The target is a pectinesterase inhibitor domain-containing protein from the Convolvulaceae, possibly just one domain of it. The site is a mostly helical surface where acidic side chains and a lysine lie beside a few hydrophobic residues.

Target sequence: MAVPRLLSRLPLPIFSLAFALLLRLSDATAQVDPALISRACEYAKGGTTCVAWLQDNEDDAELSGIDRSDPDSIAFFSLKKIEKEAVTVSEAVSAKLSAGTAEDLSPVTQQGLAECKDHYVPAVDLIEEAVDSLAGKAYPDAMKFLKASTLDLVACQKSLAKLGTDKKDTKADAHATDAINRRDLLASHVALAQSILEFAASGGGAAASVAAPPS

Starting minibinder, 92 residues: SGATPAELRAMIGEIREAYYAVLFAREAGLSREAAEFENILIRRLRRLRDSIGEPNPSALRVMEVLAELFKDNGLDPEAIRLAREAVEKLRS

In silico complex, binder last:
């Protein structure tokens, strides 16, 4: 007979586990396995850029508390990274649309940035859904949510591509170029996260099952 | 007036929780529990449908994926129908 997860987690064992976790958080650092990060990046074909990206917690309090010691934790870390990056990119576009900066923008550039910004809102929420799905080990669901977020990034890319035709406004071109570069970098990291999620779904790329026994 | 964006997000979270409970119960061979969780899912979907007062692009995108997942995982036709109805109400 199965006990509902909510009921099994409310009584005194929750307090005991919470107390133990508080003691660990006050003195502990996240467990990081550099060899496993390298294998995840080999699976993703992301090279040294992928390794550097997965090693960098950006001095962020939340990211620095996330293990990277097994395939699921590496995938969770990567999803949390792209979630925060998407928020940052969305805020950077909003800043360009603010009153102090918007006066540097042509109407075409303003419209393209606004359209792209509108795609970051659902993209962030879809990445958050992928995080929640991975926490429940629903790998196919997590992959579908993450894939859906890429469609918003493509739509943003199309909105920004129109801006390359306004050669008469150098400041607007600089802002458009910056937005394009930020979107492209985010999209490249989302692609890495998709591959790393596949790595986790496959039990570490089956590499754990084919690795030579250590001596 | 309908639910706020934050309230819709919370309702969708509860729907997702019930959906995962159905999948978990089915995987564990707990047929009675799976049916009970599916009834909870259907009630939560009805509440969501009835709470949508205006288009919401972010909730739309999430519900589109959930509706597809419900179909792909063979959930009750009523759950699939309600999810699609919510999608239509969330569309501008």

The binder meets this site with helices 1 and 3. All structures and binding outcomes here are computed predictions, not laboratory measurements. Each trial makes substitutions in the baseline, the best design so far, and they carry forward only if the variant ranks higher.

## Trial 1: Val62Arg and Leu69Asn

With Val62Arg and Leu69Asn, predicted affinity falls sharply. In the baseline's helix 3, Val62 rests against target Glu129, and Leu69 against target Asp141, Lys144 and Phe145. The variant cannot be placed reliably. Making two hydrophobic contact residues polar probably spoils the packing, though their effects cannot be separated.

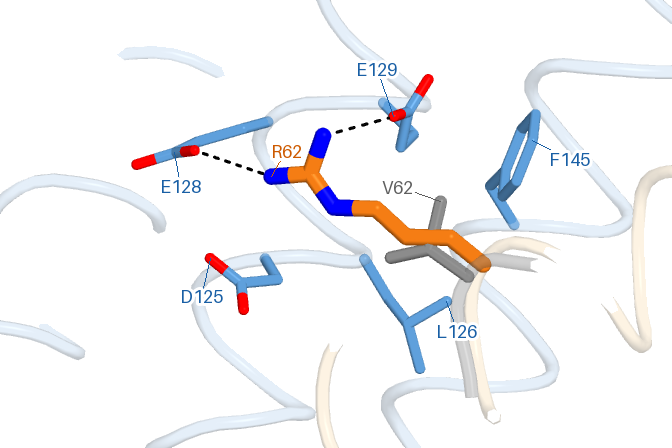
Val62Arg, with the old side chain gray, the new one orange and target residues, including Leu126, Glu129 and Phe145, blue. The close-ups each come from a single predicted structure, whose polar contacts are dashed; the discussion ignores those that don't recur across predictions.

## Trial 2: Tyr19Trp and Asn73Ser

Tyr19Trp with Asn73Ser ranks far lower. Tyr19, on binder helix 1, touches and hydrogen-bonds to target Asp141, while Asn73 on helix 3 has no steady partner. No dependable binding mode emerges. Losing the tyrosine hydroxyl is a plausible cause, but is not tested alone.

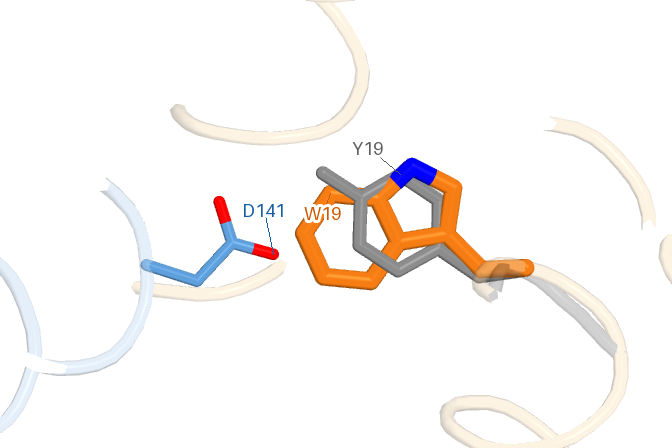
Tyr19Trp overlaid on the baseline pose, with target Asp141.

## Trial 3: Arg16Thr and Arg61Trp

The modelled interface deteriorates severely with Arg16Thr and Arg61Trp. Binder Arg16, on helix 1, forms salt bridges with target Glu129 and Asp132, and Arg61, on helix 3, forms one with target Asp152. The variant's placement is uncertain, perhaps because two positive charges facing an acidic surface are gone.

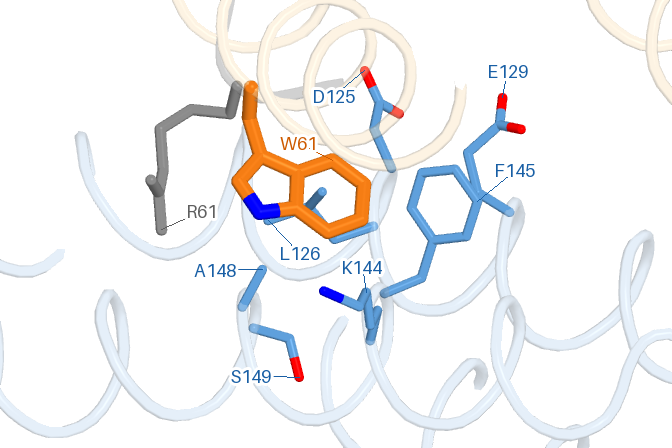
Arg61Trp overlaid on the baseline pose, with target Leu126, Phe145 and Ala148.

## Trial 4: Pro57Arg

Predicted affinity rises sharply with Pro57Arg. The proline on helix 3 only grazes target Pro122, whereas arginine packs against it and hydrogen-bonds to the backbone of target Asp118. Binder Glu68 also gains packing with target Lys144. Longer reach and a positive charge plausibly suit this acidic region. This variant becomes the baseline.

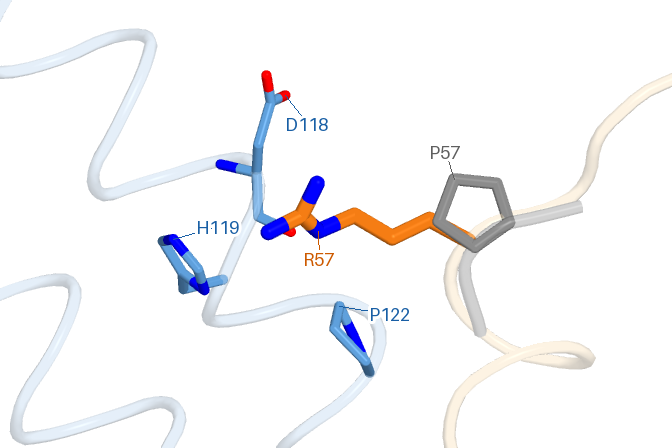
Pro57Arg with target Asp118, His119 and Pro122.

## Trial 5: Glu68Trp

Glu68Trp ranks lower. On helix 3, tryptophan still lies against target Lys144 but cannot replace glutamate's salt bridge, and binder Asp72 loses its own bridge to that lysine. Losing both charge pairs may explain the decline.

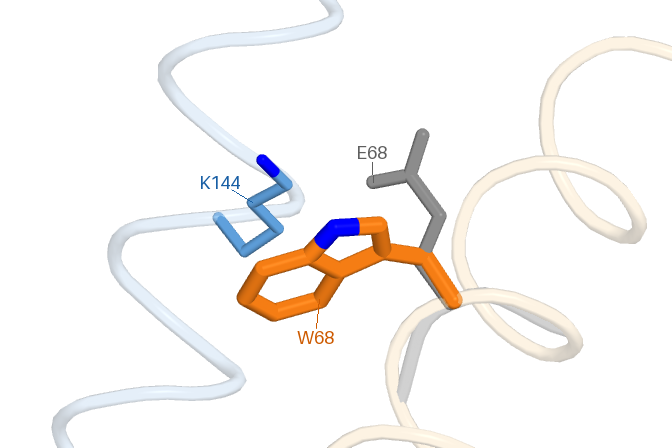
Glu68Trp with target Lys144, the old binder overlaid on the new pose.

## Trial 6: Val62Leu and Leu69Lys

Val62Leu and Leu69Lys make predicted affinity fall steeply. The first enlarges the side chain against target Glu129, and the second puts a positive charge where leucine touched target Lys144 and Phe145. Crowding or repulsion could be responsible, but there is no trustworthy pose to inspect.

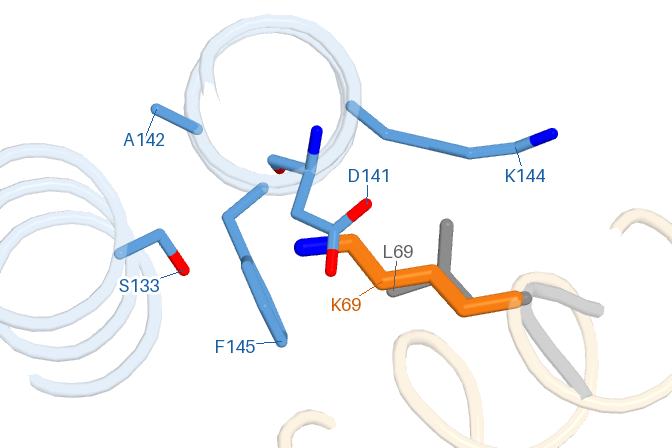
Leu69Lys overlaid on the baseline pose, with target Asp141, Lys144 and Phe145.

## Trial 7: Ser58Tyr and Val65Tyr

Together, Ser58Tyr and Val65Tyr rank far lower. On helix 3, Ser58 hydrogen-bonds to target Asp125, and Val65 sits against target Lys144 and Phe145. The variant finds no convincing placement, suggesting that at least one position lacks room for a ring.

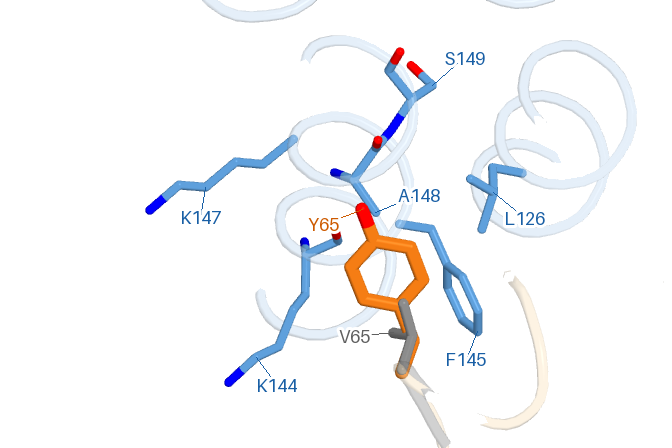
Val65Tyr overlaid on the baseline pose, with target Lys144, Phe145 and Ala148.

## Trial 8: Arg61Met

With Arg61Met alone, the modelled interface deteriorates greatly. Methionine keeps the packing against target Pro122 and Leu126 and touches Asp152, but loses the salt bridge to Asp152 and the hydrogen bond to the target's Ala148 backbone. Binder Glu68 also stops packing against target Lys144. Arginine's charged tip appears to supply what packing cannot.

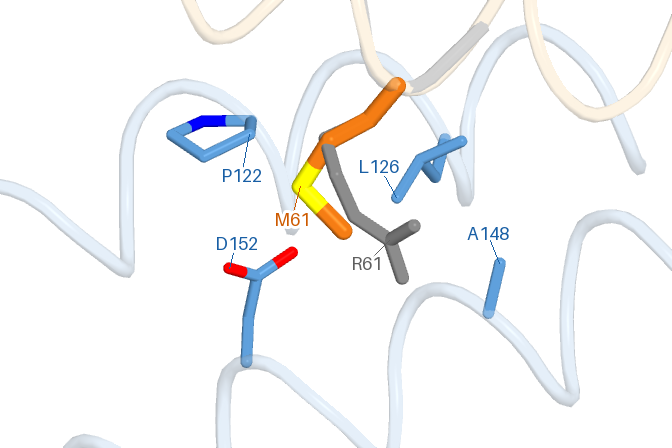
Arg61Met with target Pro122, Leu126, Ala148 and Asp152, the old binder overlaid on the new pose.

## Trial 9: Asn73Arg

The modelled interface improves with Asn73Arg. Where asparagine had no stable contact, arginine forms a salt bridge with target Asp141. The pose also shifts, and binder Glu17 meets target Pro4, Arg5 and Leu6, so the bridge may not account for the whole gain. Arg73 joins Arg57 in the baseline.

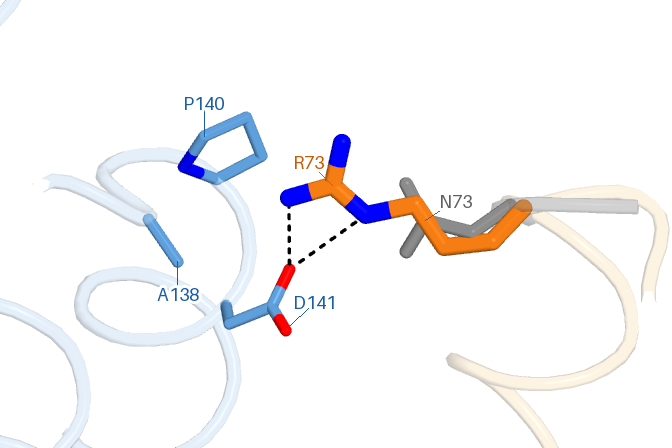
Asn73Arg with target Ala138, Pro140 and Asp141, the old binder overlaid on the new pose.

## Trial 10: Val62Met

Predicted affinity falls with Val62Met. Methionine keeps valine's current contacts with target Asp125, Leu126 and Glu129 and adds Phe145, but binder Arg61 loses its hydrogen bond to target Ala148. Extra bulk seems to buy one contact at a neighbor's expense.

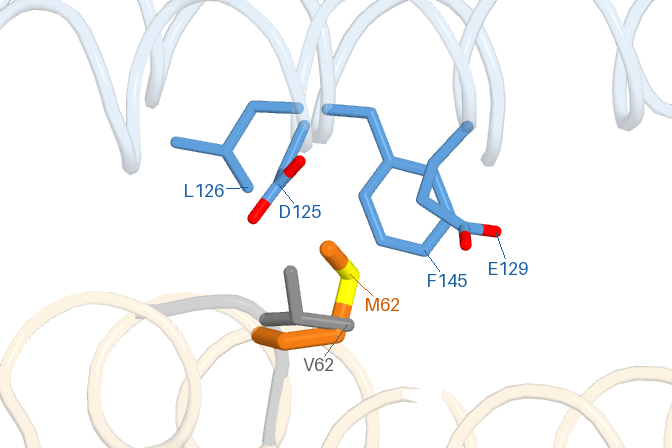
Val62Met with target Asp125, Leu126, Glu129 and Phe145.

## Trial 11: Tyr20Arg and Arg73Lys

Tyr20Arg with Arg73Lys ranks about the same, so the baseline stays. Lysine preserves the bridge to target Asp141. On helix 1, position 20 trades its contacts with target Ser133 for a hydrogen bond to the backbone of target Asp132. Binder Glu17 loses its contacts while Arg57 and Ser58 gain some, and these changes may offset each other.

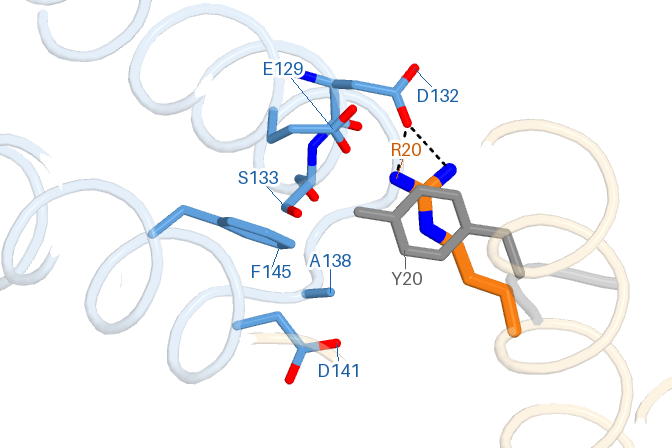
Tyr20Arg with target Asp132, Ser133 and Ala138.

## Trial 12: Arg73Leu

Under Arg73Leu, the modelled interface deteriorates. Leucine makes no lasting contact, so the bridge to target Asp141 disappears, as do binder Glu17's contacts. The position seems to favor a side chain able to bond with the aspartate.

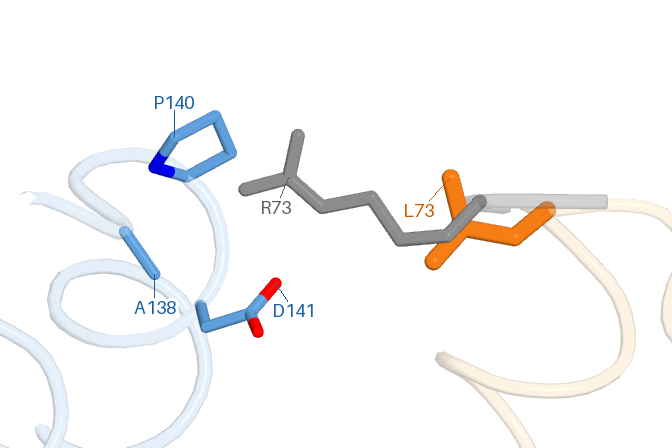
Arg73Leu with target Ala138, Pro140 and Asp141.

## Trial 13: Glu68Gly

Glu68Gly leaves predicted affinity essentially unchanged and is not kept. Its salt bridge to target Lys144 goes, while binder Glu36 gains one with target Arg9. Either the new pair compensates or Glu68 contributes little. Unlike tryptophan here, glycine does not cost binder Asp72 its bridge.

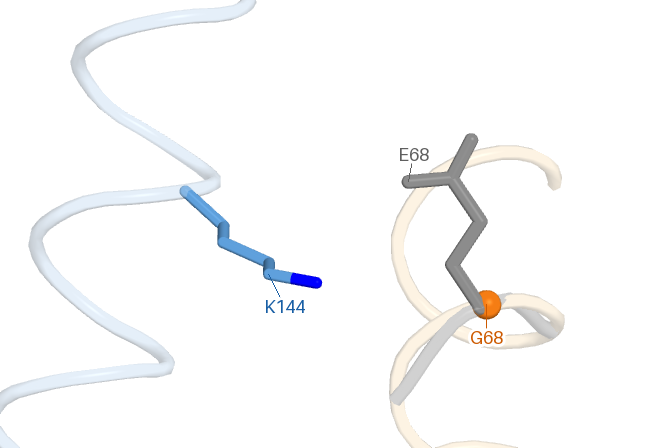
Glu68Gly with target Lys144.

## Trial 14: Phe24Trp and Arg61Trp

Phe24Trp and Arg61Trp rank far lower. The pose shifts, and helix 1 loses the contacts of Phe24 with target Leu7 and Leu10, along with those of binder Glu17. Trp61 touches target Leu126 and Leu151 but makes neither of arginine's polar bonds. Given Arg61Met, that loss is the likelier cause.

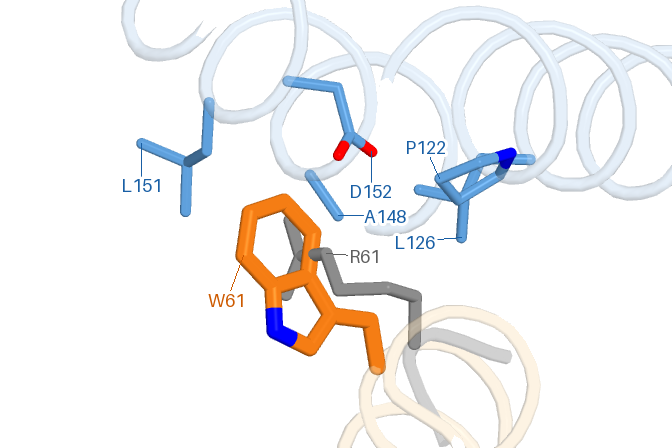
Arg61Trp with target Leu126, Ala148, Leu151 and Asp152.

## Trial 15: Glu17Asp and Arg73Tyr

The ranking holds roughly level with Glu17Asp and Arg73Tyr, and neither is carried forward. In a shifted pose, Asp17 on helix 1 lacks glutamate's contacts near the target's N-terminus, and neighboring binder residues lose packing. Binder Tyr73 and Tyr20 both hydrogen-bond to target Asp141, which may make up for the missing salt bridge.

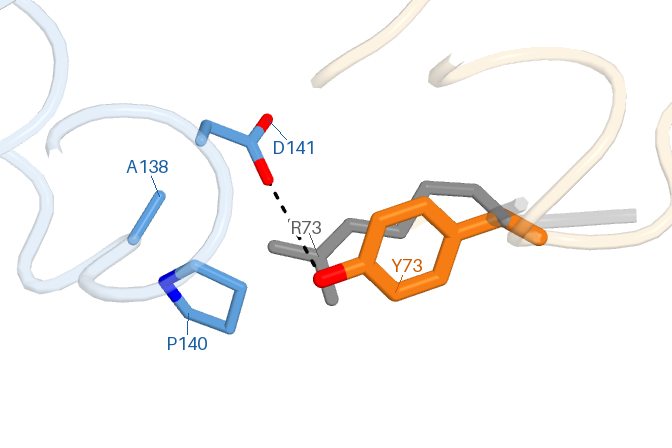
Arg73Tyr with target Ala138, Pro140 and Asp141.

## Trial 16: Phe24Lys and Leu66Tyr

Predicted affinity rises with Phe24Lys and Leu66Tyr. On helix 3, Tyr66 retains leucine's packing against target Phe145, and also touches and hydrogen-bonds to target Glu129. Lys24 gives up target Leu7 and Leu10, and binder Glu17 loses its contacts. The tyrosine looks the likelier contributor, although neither substitution is tested alone. Both enter the baseline.

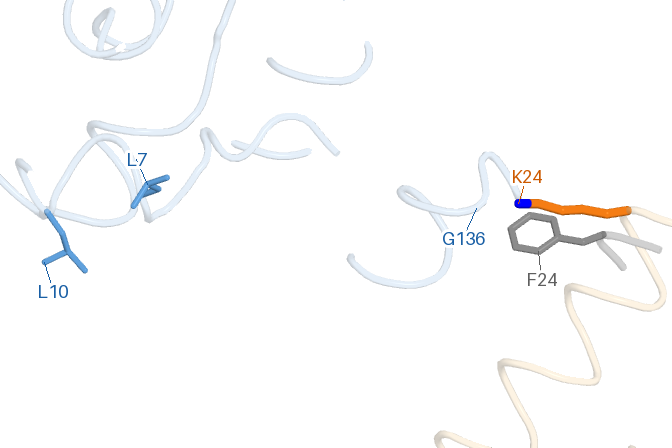
Phe24Lys with target Leu7, Leu10 and Gly136.

## Trial 17: Arg9Lys and Glu27Gln

Arg9Lys with Glu27Gln ranks about level, leaving the baseline in place. On binder helix 1, Lys9 reproduces arginine's salt bridges to target Asp125 and Glu128, and position 27 has no steady partner before or after. Either positive side chain appears adequate at position 9.

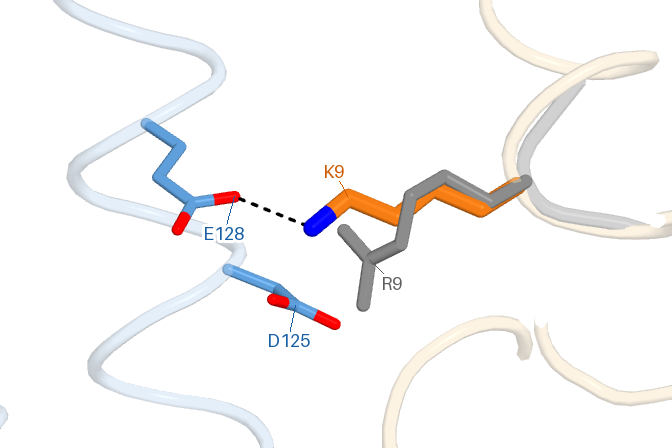
Arg9Lys with target Asp125 and Glu128.

## What the predictions favor

The best design comes from trial 16. It carries Phe24Lys, Pro57Arg, Leu66Tyr and Asn73Arg, and ranks far higher than the start, with a confidently modelled interface.

Final sequence: SGATPAELRAMIGEIREAYYAVLKAREAGLSREAAEFENILIRRLRRLRDSIGEPNRSALRVMEVYAELFKDRGLDPEAIRLAREAVEKLRS

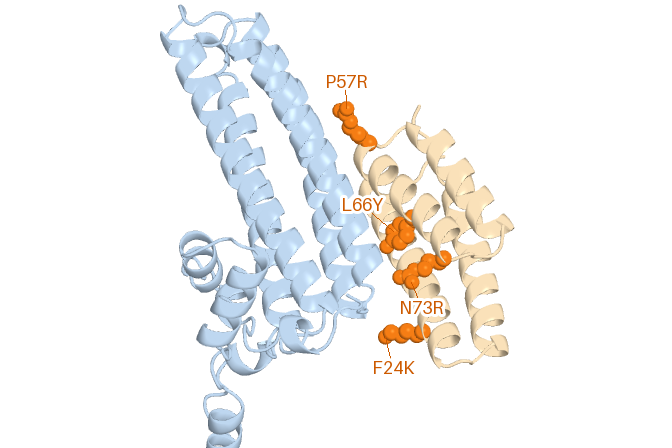
The final complex, with the target pale blue, the binder pale orange and substituted side chains as orange spheres.

The predictions favor positive binder side chains facing the target's acids. Arg61 has the clearest support, bonding to target Asp152 and the Ala148 backbone. Binder Arg9 and Arg16 pair with further acids, and position 73 suits arginine, or apparently lysine or tyrosine, bonded to target Asp141. Arginine is strongly favored over proline at binder position 57, although the final model shows no steady contact to explain this.

Between these charges, the favored binder packs with compact Val62 and Val65 and hydrophobic Leu69, while Tyr66 serves both target Phe145 and Glu129. Binder Tyr19, Tyr20 and Ser58 add hydrogen bonds, and Glu68 and Asp72 pair with target Lys144, though Glu68 seems dispensable.

The predictions argue against hydrophobic replacements for binder Arg61 or Arg73, and against extra bulk at 62 or 68. On the weaker evidence of paired substitutions, they also discourage polar residues at 69, large rings at 58 and 65, and replacing Arg16 or Tyr19.